# Fitting a nanobody to an Ammoniphilus DUF1273 protein

How can one binder satisfy charged side chains, a partly nonpolar helix and an exposed strand backbone at once? This site on a DUF1273 family protein from Ammoniphilus, possibly one domain of it, presents all three. The structures and binding effects described here are model predictions, not experimental findings.

Target sequence: MKTVVLTGHKKQEIGLWGEKHPAFPYLKTAYQRKIVQAIEEGAEWFLCSGGQGLELYSARWLAELRKEYRHIKLAMLLPFFDQEKNWKEDAQELYHEVLAQADYVDYISKREYVQPWQLAQKNKYLIEKSEGLITFFNGVERTYPWYYIMEAKKKQEKEAYKLWVMEPEELQGLVDDLNQGW

Starting nanobody (VHH): EVQLVESGGGLVQPGGSLRLSCAASGVTFSDDLMGWFRQAPGKGREFVATHRNYDSSGRTNYADSVKGRFTISRDNAGNSVYLQMNSLRAEDTAVYYCLFLDLRSRSGGPVEKYWGQGTQVTVSS

A model of the two together, with the target as the first chain:
């Protein structure tokens, strides 16, 4: 009831190579509005696996909201040891910053990366332990958030599960609203 | 029983320097994340610097606001981490906290996270 997964596309899946990308402020606003909506609907814990891209950025955006919503908590449930070790400096910095701010940190697979099943295991575990999912999703199958969405839809067949999927149309609507032109 | 004790804070003029120390006890520095966070009055705790230790190597990371002015380092012989703060500015005024995350779990339990008590840094003319 009170636990929500944060995820999203890898940066290469949507061409989000840095914070100067034109879509970045709109994605941040969309995520933070949806996180606030989830808080207002009773969310207390947010789960993140620390994947590079929107998943990790969404955890930072959550942490910013904790200044106003001091009761909400962040759990970093990591797929394996040292997932960030070979990332670029800015991605490592964000990862370590988020880890340092997490209320709970644990490893789902308590070893280094070996095989893709560890990522599938992580997706299933996060959906199993949660009651809702927030993600941006551009509709392209077999992308990072698509696998979470498929697990969430399976869970919905058996019990209530809240699926907050933000799509490009919603993002475009936000752009129009914030830029309110002629 | 892990304990972190910060020291080295104080009053300093703009442009001055301070060196903060964090003495850790009850830890073995091998596979961990250590760092410094700060909190100004009425604001949230913010990231300053981290040092990620991968057994025999390390990687430092800094907030943009302190890059080129602050340096995080470790004492090879002691259980200490340091923050050298140069070219201090009024906006650096805060309580500085040491963080330790023990990333190698030998028991299979969750990562253990520890904060120090904080040390006050005041930059004022």
């Amino acid at each position: 009831m009170k636990t929500v997964v944060l995820t999203g596309h890898k940066k290469q899946e949507i061409g989000l190579w840095g914070e100067k990308h034109p879509a970045f402020p709109y994605l941040k606003t969309a995520y933070q509005r949806k996180i606030v909506q989830a808080i207002e609907e009773g969310a207390e814990w947010f789960l993140c696996s620390g994947g590079q891209g929107l998943e990790l950025y969404s955890a930072r955006w959550l942490a910013e909201l904790r200044k106003e919503y001091r009761h909400i908590k962040l759990a970093m449930l990591l797929p394996f040891f040292d997932q960030e070790k070979n990332w670029k400096e800015d991605a490592q910095e964000l990862y370590h910053e988020v880890l340092a701010q997490a209320d709970y940190v644990d490893y789902i697979s308590k070893r280094e990366y070996v095989q893709p099943w560890q990522l599938a295991q992580k997706n299933k575990y996060l959906i199993e332990k949660s009651e809702g999912l927030i993600t941006f999703f551009n509709g392209v199958e077999r992308t990072y958030p698509w696998y979470y969405i498929m697990e969430a839809k399976k869970k919905q067949e058996k019990e209530a599960y809240k699926l907050w999927v933000m799509e490009p149309e919603e993002l475009q609507g936000l752009v129009d609203d914030l830029n309110q032109g002629w | 029983e892990v304990q972190l004790v910060e020291s080295g804070g104080g009053l300093v003029q703009p442009g001055g320097s301070l060196r903060l120390s964090c003495a850790a006890s009850g830890v073995t520095f091998s596979d961990d994340l250590m760092g410094w966070f700060r909190q100004a009055p009425g604001k949230g705790r913010e990231f300053v610097a981290t040092h990620r230790n991968y057994d025999s190597s390390g990687r430092t990371n800094y907030a943009d606001s302190v890059k080129g002015r602050f340096t995080i380092s470790r004492d090879n012989a002691g259980n200490s981490v340091y923050l050298q703060m140069n070219s201090l500015r009024a906006e650096d005024t805060a309580v500085y906290y040491c963080l330790f995350l023990d990333l190698r779990s030998r028991s299979g339990g969750p990562v253990e996270k520890y904060w120090g008590q904080g040390t006050q840094v005041t930059v004022s003319s």

Numbering runs sequentially along each chain rather than following an antibody scheme. All mutations are in the binder. Each mutant is built from and compared with the template, the best design so far.

## The helix around target H96 and A100

Mutant 1 is L33F/L99R/V111I. Binder L33 rests on target H96, and binder L99 on target A100. Binder V111 pairs backbones with target V105 and packs against target V105 and Y107. Does the binder become less sticky?

Result: Yes, it is predicted to be far less sticky, and no reliable pose emerges. Extra bulk at three packing sites, including a charge beside a methyl group, may be too much.

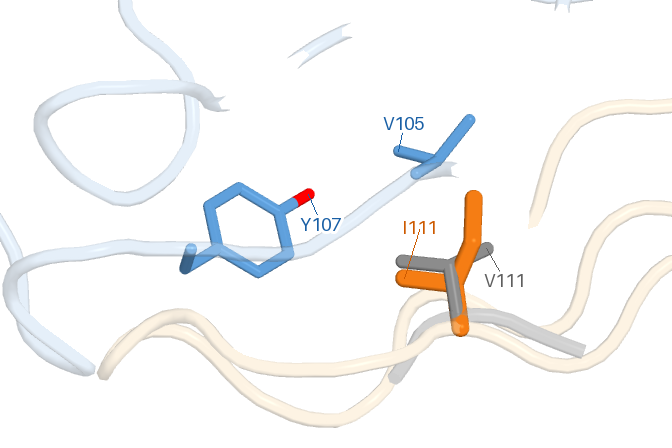
V111I near target V105 and Y107, overlaid on the template's pose, with the old side chain gray, the new orange and target residues blue. Each close-up shows one of several predicted models, with close polar atoms joined by dashes; a bond that most other predictions lack is treated as absent in the text.

Mutant 2 is L33N/R59Y/L101I. Binder L33 touches target H96, binder R59 hydrogen-bonds to target Q92, and binder L101 packs on target L99. Would this count as affinity maturation?

Result: No, predicted affinity stays about flat, and the template stands. N33 hydrogen-bonds to target H96, and Y59 to target E84 and H96, while I101 only grazes target L99. The new bonds may merely offset lost contacts and displaced water.

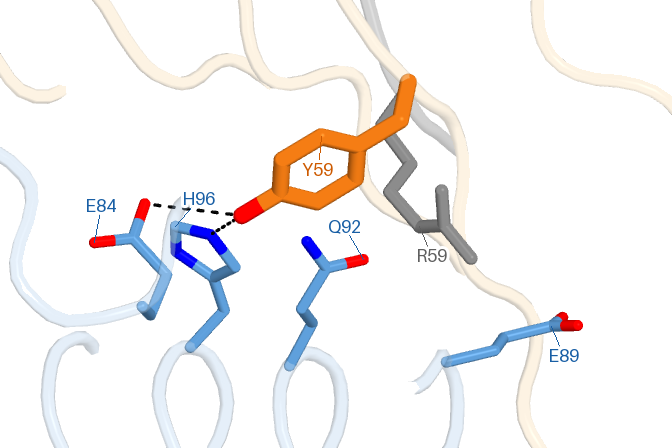
R59Y with target E84, E89, Q92 and H96.

Mutant 3 is L99I/L101A. The two binder leucines cover target A100 and L99, respectively. Would you expect the hold to loosen?

Result: Yes, the modelled hold loosens. I99 still meets target A100, but A101 makes no lasting contact. Alanine is probably too short, although binder L33 picks up some packing on that patch.

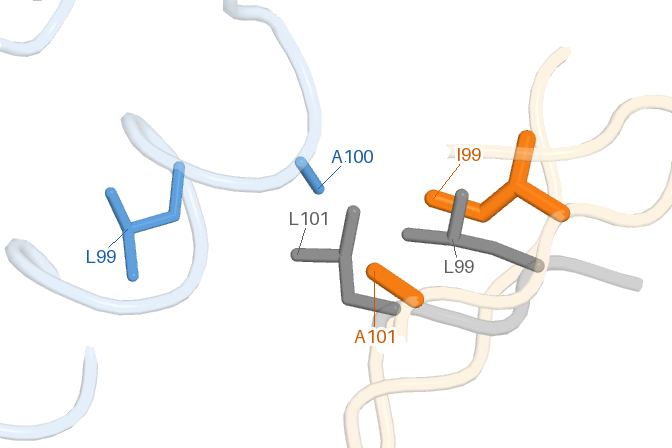
L99I/L101A with target L99 and A100.

## The loop around target D82 and E84

Mutant 4 is R52L/R59N. Binder R52 forms salt bridges with target D82 and E84 and leans on target H96, while binder R59 bonds to target Q92. Would binding suffer?

Result: Yes, predicted binding suffers badly. The pose shifts, with L52 keeping only target H96 and N59 lying against target E89. Removing two positive charges from an acidic neighborhood is a likely cause.

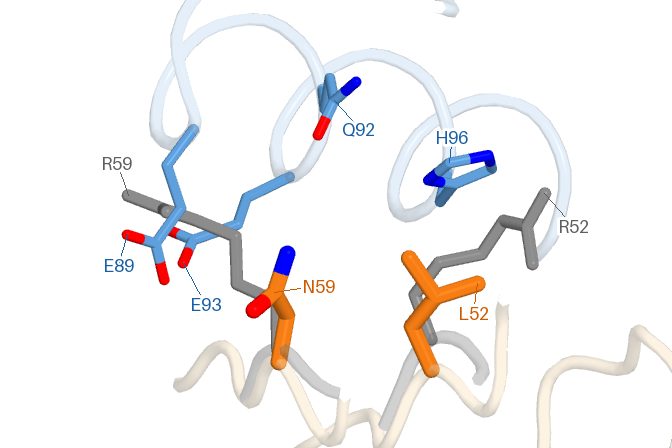
R52L/R59N with target E89, Q92, E93 and H96, the old binder overlaid on the new pose.

Mutant 5 is D31E/L33F/Y54R. Binder D31 sits near the like-charged target D82, and binder L33 on target H96. Binder Y54 packs against target D82 and K85 and hydrogen-bonds to target E84. Does recognition improve?

Result: No, computed recognition is much worse. E31 has no stable contact, F33 stays on target H96, and R54 only brushes target D82 and K85. Arginine apparently cannot replace the tyrosine's ring and hydroxyl, though F33 may share the blame.

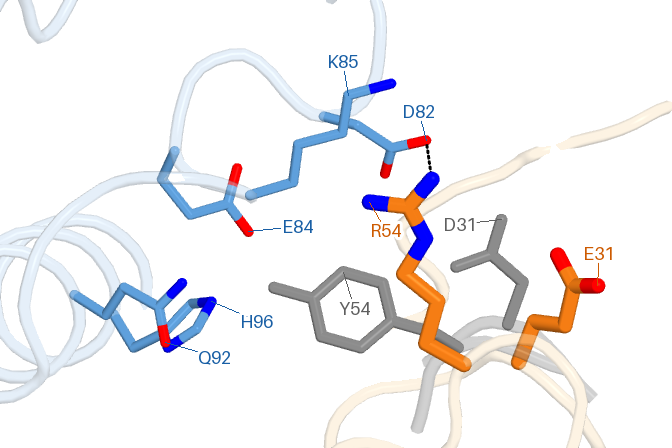
D31E/Y54R with target D82, E84, K85, Q92 and H96.

Mutant 6 is L33Q/R52L/Y54P. Binder L33 contacts target H96, while binder R52 and Y54 both engage target D82 and E84. Is this binder less sticky?

Result: Yes, it is predicted to be less sticky. In a shifted pose, Q33 bonds to the backbone of target H96 and L52 packs on that residue, but P54 loses touch. The new bond seems insufficient to replace the grip on the acidic loop.

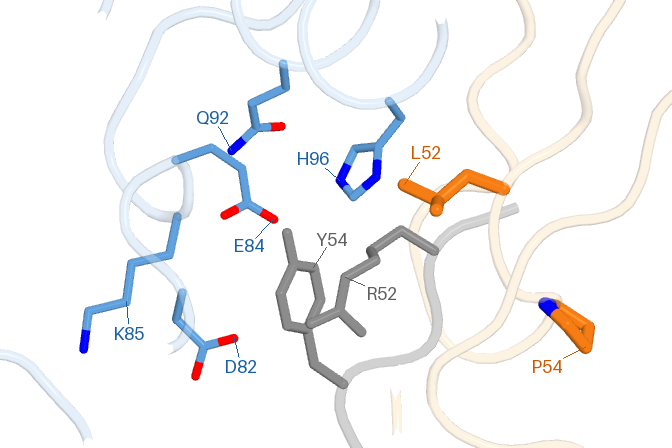
R52L/Y54P with target D82, E84, K85, Q92 and H96.

Mutant 7 is L33F/R52Y/P110S. Binder L33 and R52 share target H96, R52 also pairs with the loop's acids, and binder P110 lies against target Y104 and D106. Does affinity mature?

Result: No, predicted affinity erodes sharply, and the model finds no dependable pose. Tyrosine cannot form salt bridges, and two new rings might crowd target H96.

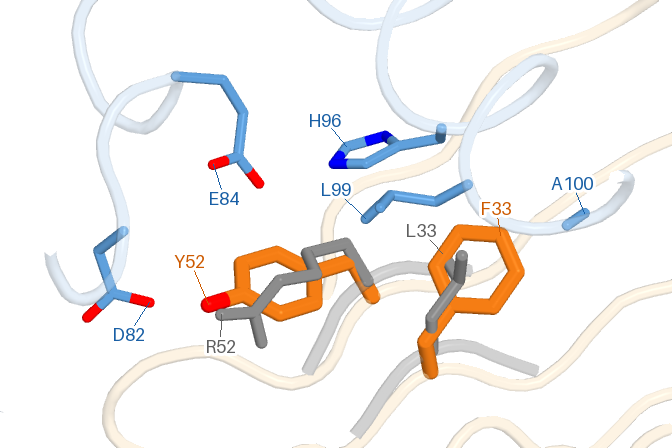
L33F/R52Y with target D82, E84, H96, L99 and A100, overlaid on the template's pose.

Mutant 8 is L33F/R52Y/V111L. Binder L33 and R52 have the same partners as above, and binder V111 sits on target V105 and Y107. Should the hold loosen?

Result: Yes, the predicted hold is far looser, again without a trustworthy pose. Leucine favors strands less than valine does, but the shared L33F/R52Y pair could account for the loss.

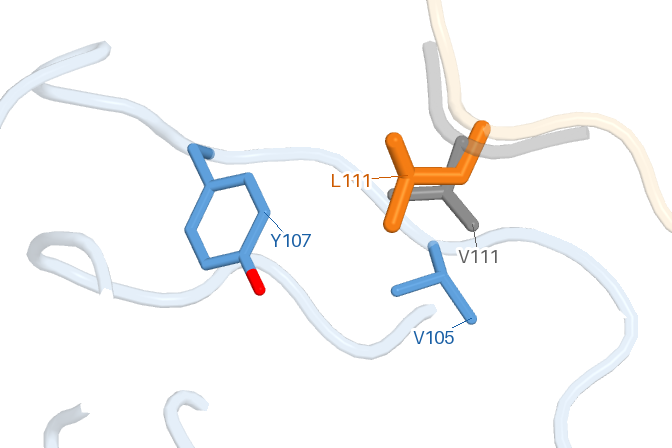
V111L with target V105 and Y107.

Mutant 9 is D31S/S105G. Binder D31 lies close to target D82, and binder S105 has no regular partner. Does binding suffer?

Result: No, predicted binding improves, and this mutant becomes the template. S31 lightly touches target D82, while G105 remains unengaged. Relief of charge repulsion is plausible, though the glycine may also help CDR3 settle.

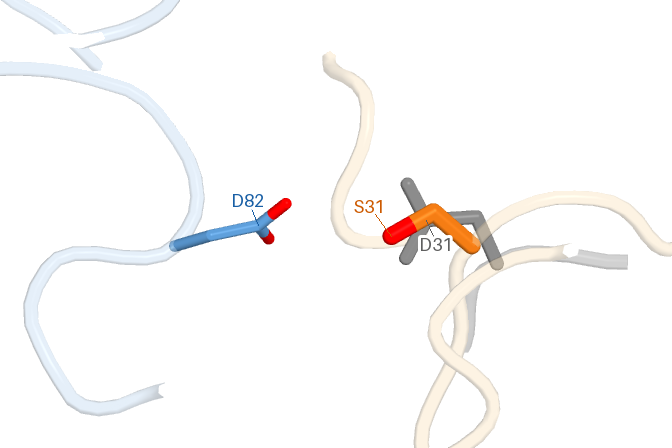
D31S with target D82.

## CDR3, the target strand and their surroundings

Mutant 10 is L33S/L99I/K113D. Binder L33 packs on target H96 and binder L99 on target A100. Binder K113 hydrogen-bonds to the backbone of target A100 and A102. Is the target recognized better?

Result: No, predicted recognition is far poorer, with no credible pose. Aspartate cannot donate hydrogen bonds to the carbonyls at the helix end, and serine probably gives up packing too.

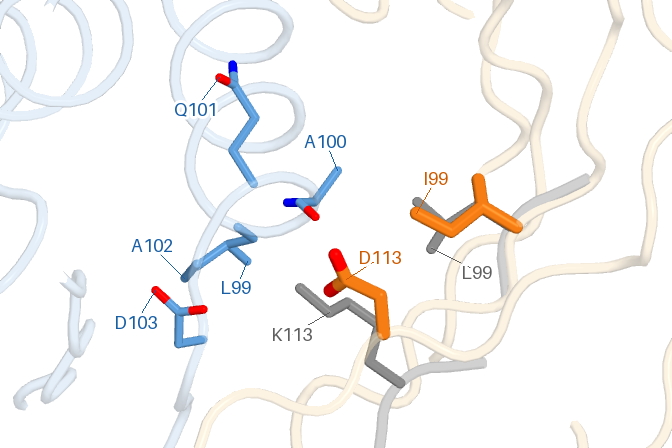
L99I/K113D with target L99, A100, Q101, A102 and D103, overlaid on the template's pose.

Mutant 11 is Y54Q/L101I/G109L. In this template, binder Y54 packs on target D82, E84 and K85 and bonds to E84. Binder L101 skims target L99, and the backbone of binder G109 bonds to target K110. Does stickiness fall?

Result: Yes, predicted stickiness falls steeply. Q54 disengages, and I101 only skims target L99 and A100. L109 keeps its backbone bond, but binder G108 loses its own to target K110. Losing the tyrosine is a likely cost, and replacing glycine may strain the loop.

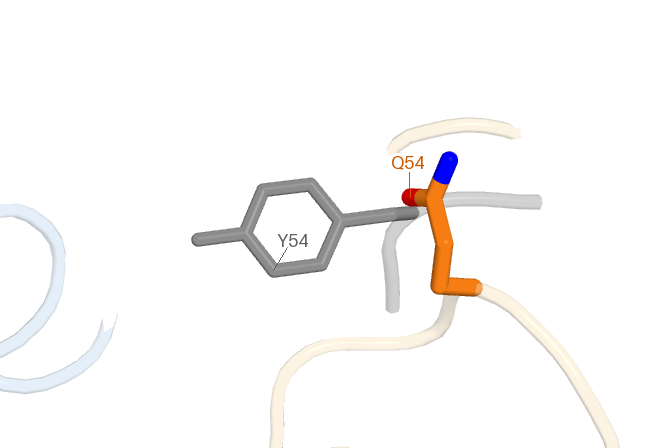
Y54Q, with the old binder overlaid on the new pose and no target residue near enough to draw.

Mutant 12 is D55G/L101I/E112P. Binder D55 and E112 have no persistent contacts, and binder L101 just reaches target L99. Is this an affinity-maturing change?

Result: Yes, predicted affinity matures, giving a new template. I101 packs on target L99, binder T50 bonds to target H96, and binder V111 adds target D106. G55 and P112 stay unengaged. Shedding two acids may suit this acidic surface, and proline may stiffen CDR3. L101I also appears in mutants 2 and 11, so it cannot take the credit alone.

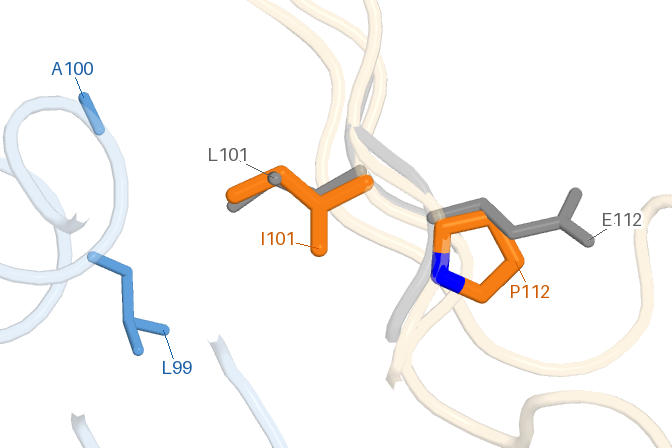
L101I/E112P with target L99 and A100.

Mutant 13 is S57D/V111F. Binder S57 grazes target K85, while binder V111 pairs with the target strand and packs on its V105, D106 and Y107. Would the hold weaken?

Result: Yes, the predicted hold weakens greatly, and no convincing pose remains. A ring may not fit between the paired strands, and D57 adds negative charge near the acidic loop.

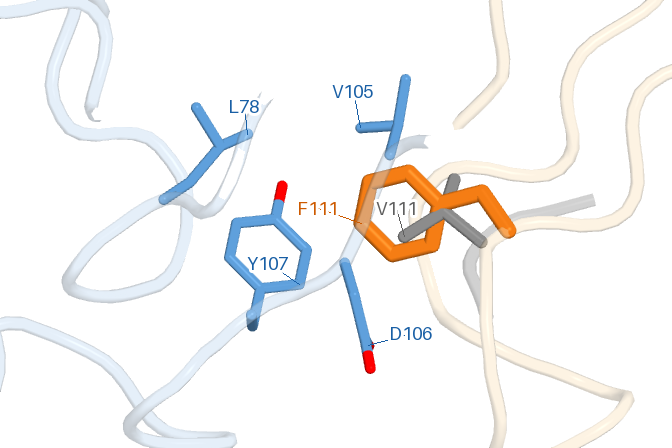
V111F with target L78, V105, D106 and Y107.

Mutant 14 is R52P/L99F/K113R. Binder R52 bridges target D82 and E84, and binder L99 covers target A100. Binder K113 bonds to the backbone of target L99, A100 and A102. Would binding be harmed?

Result: Yes, predicted binding is much worse. F99 and R113 keep their predecessors' partners, but the pose shifts, P52 touches only target H96, and binder T50 loses its bond there. The missing salt bridges are the likeliest explanation.

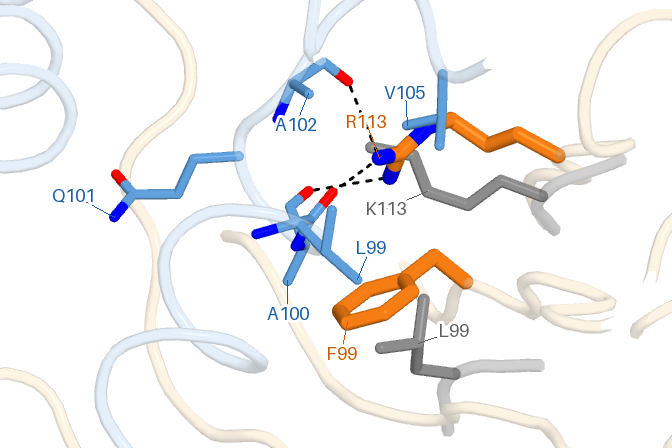
L99F/K113R with target L99, A100, Q101, A102 and V105.

Mutant 15 is L33F/R106K/G109S. Binder L33 packs on target H96, binder R106 brushes target K110, and binder G109 bonds to that lysine through its backbone. Does recognition benefit?

Result: No, computed recognition drops substantially. F33 stays on target H96, but binder T50 no longer packs there. K106 loses contact, and S109 bonds to target D106 instead of K110. Crowding at the histidine or an altered loop could be responsible.

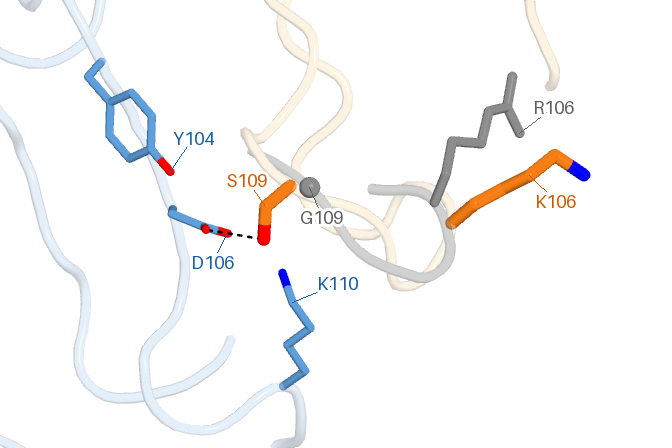
R106K/G109S with target Y104, D106 and K110.

## The whole interface

The best design is mutant 12, carrying D31S/D55G/L101I/S105G/E112P. It is predicted to bind far better than the start, with a confidently modelled interface.

Final sequence: EVQLVESGGGLVQPGGSLRLSCAASGVTFSSDLMGWFRQAPGKGREFVATHRNYGSSGRTNYADSVKGRFTISRDNAGNSVYLQMNSLRAEDTAVYYCLFIDLRGRSGGPVPKYWGQGTQVTVSS

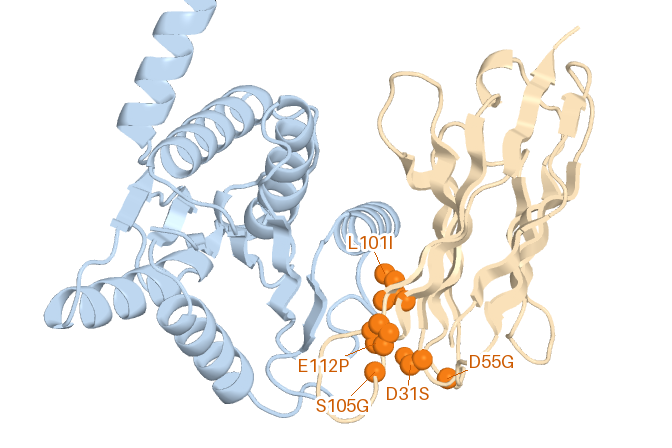
The final complex, with the target pale blue, the binder pale orange and side chains that differ from the start as orange spheres.

Because mutations come in groups, preferences at single positions remain inferences. At the target's D82/E84 loop, the predictions favor a positive arginine at binder 52 and a tyrosine at 54. At the helix, they favor midsized aliphatic side chains at binder 33, 99 and 101, although asparagine seems tolerated at 33. Binder T50 bonds to target H96, and framework F37, F47 and W115 add aromatic packing.

At the helix end, the predictions favor a hydrogen-bond donor such as binder K113. Along the target strand, they favor compact V111, with P110 and G109 beside it.

They disfavor phenylalanine at binder 33, larger residues at 111, alanine at 101 and any loss of R52 or Y54. Surplus acids also look worth avoiding, since both improvements remove negative charge from the binder while preserving these anchors.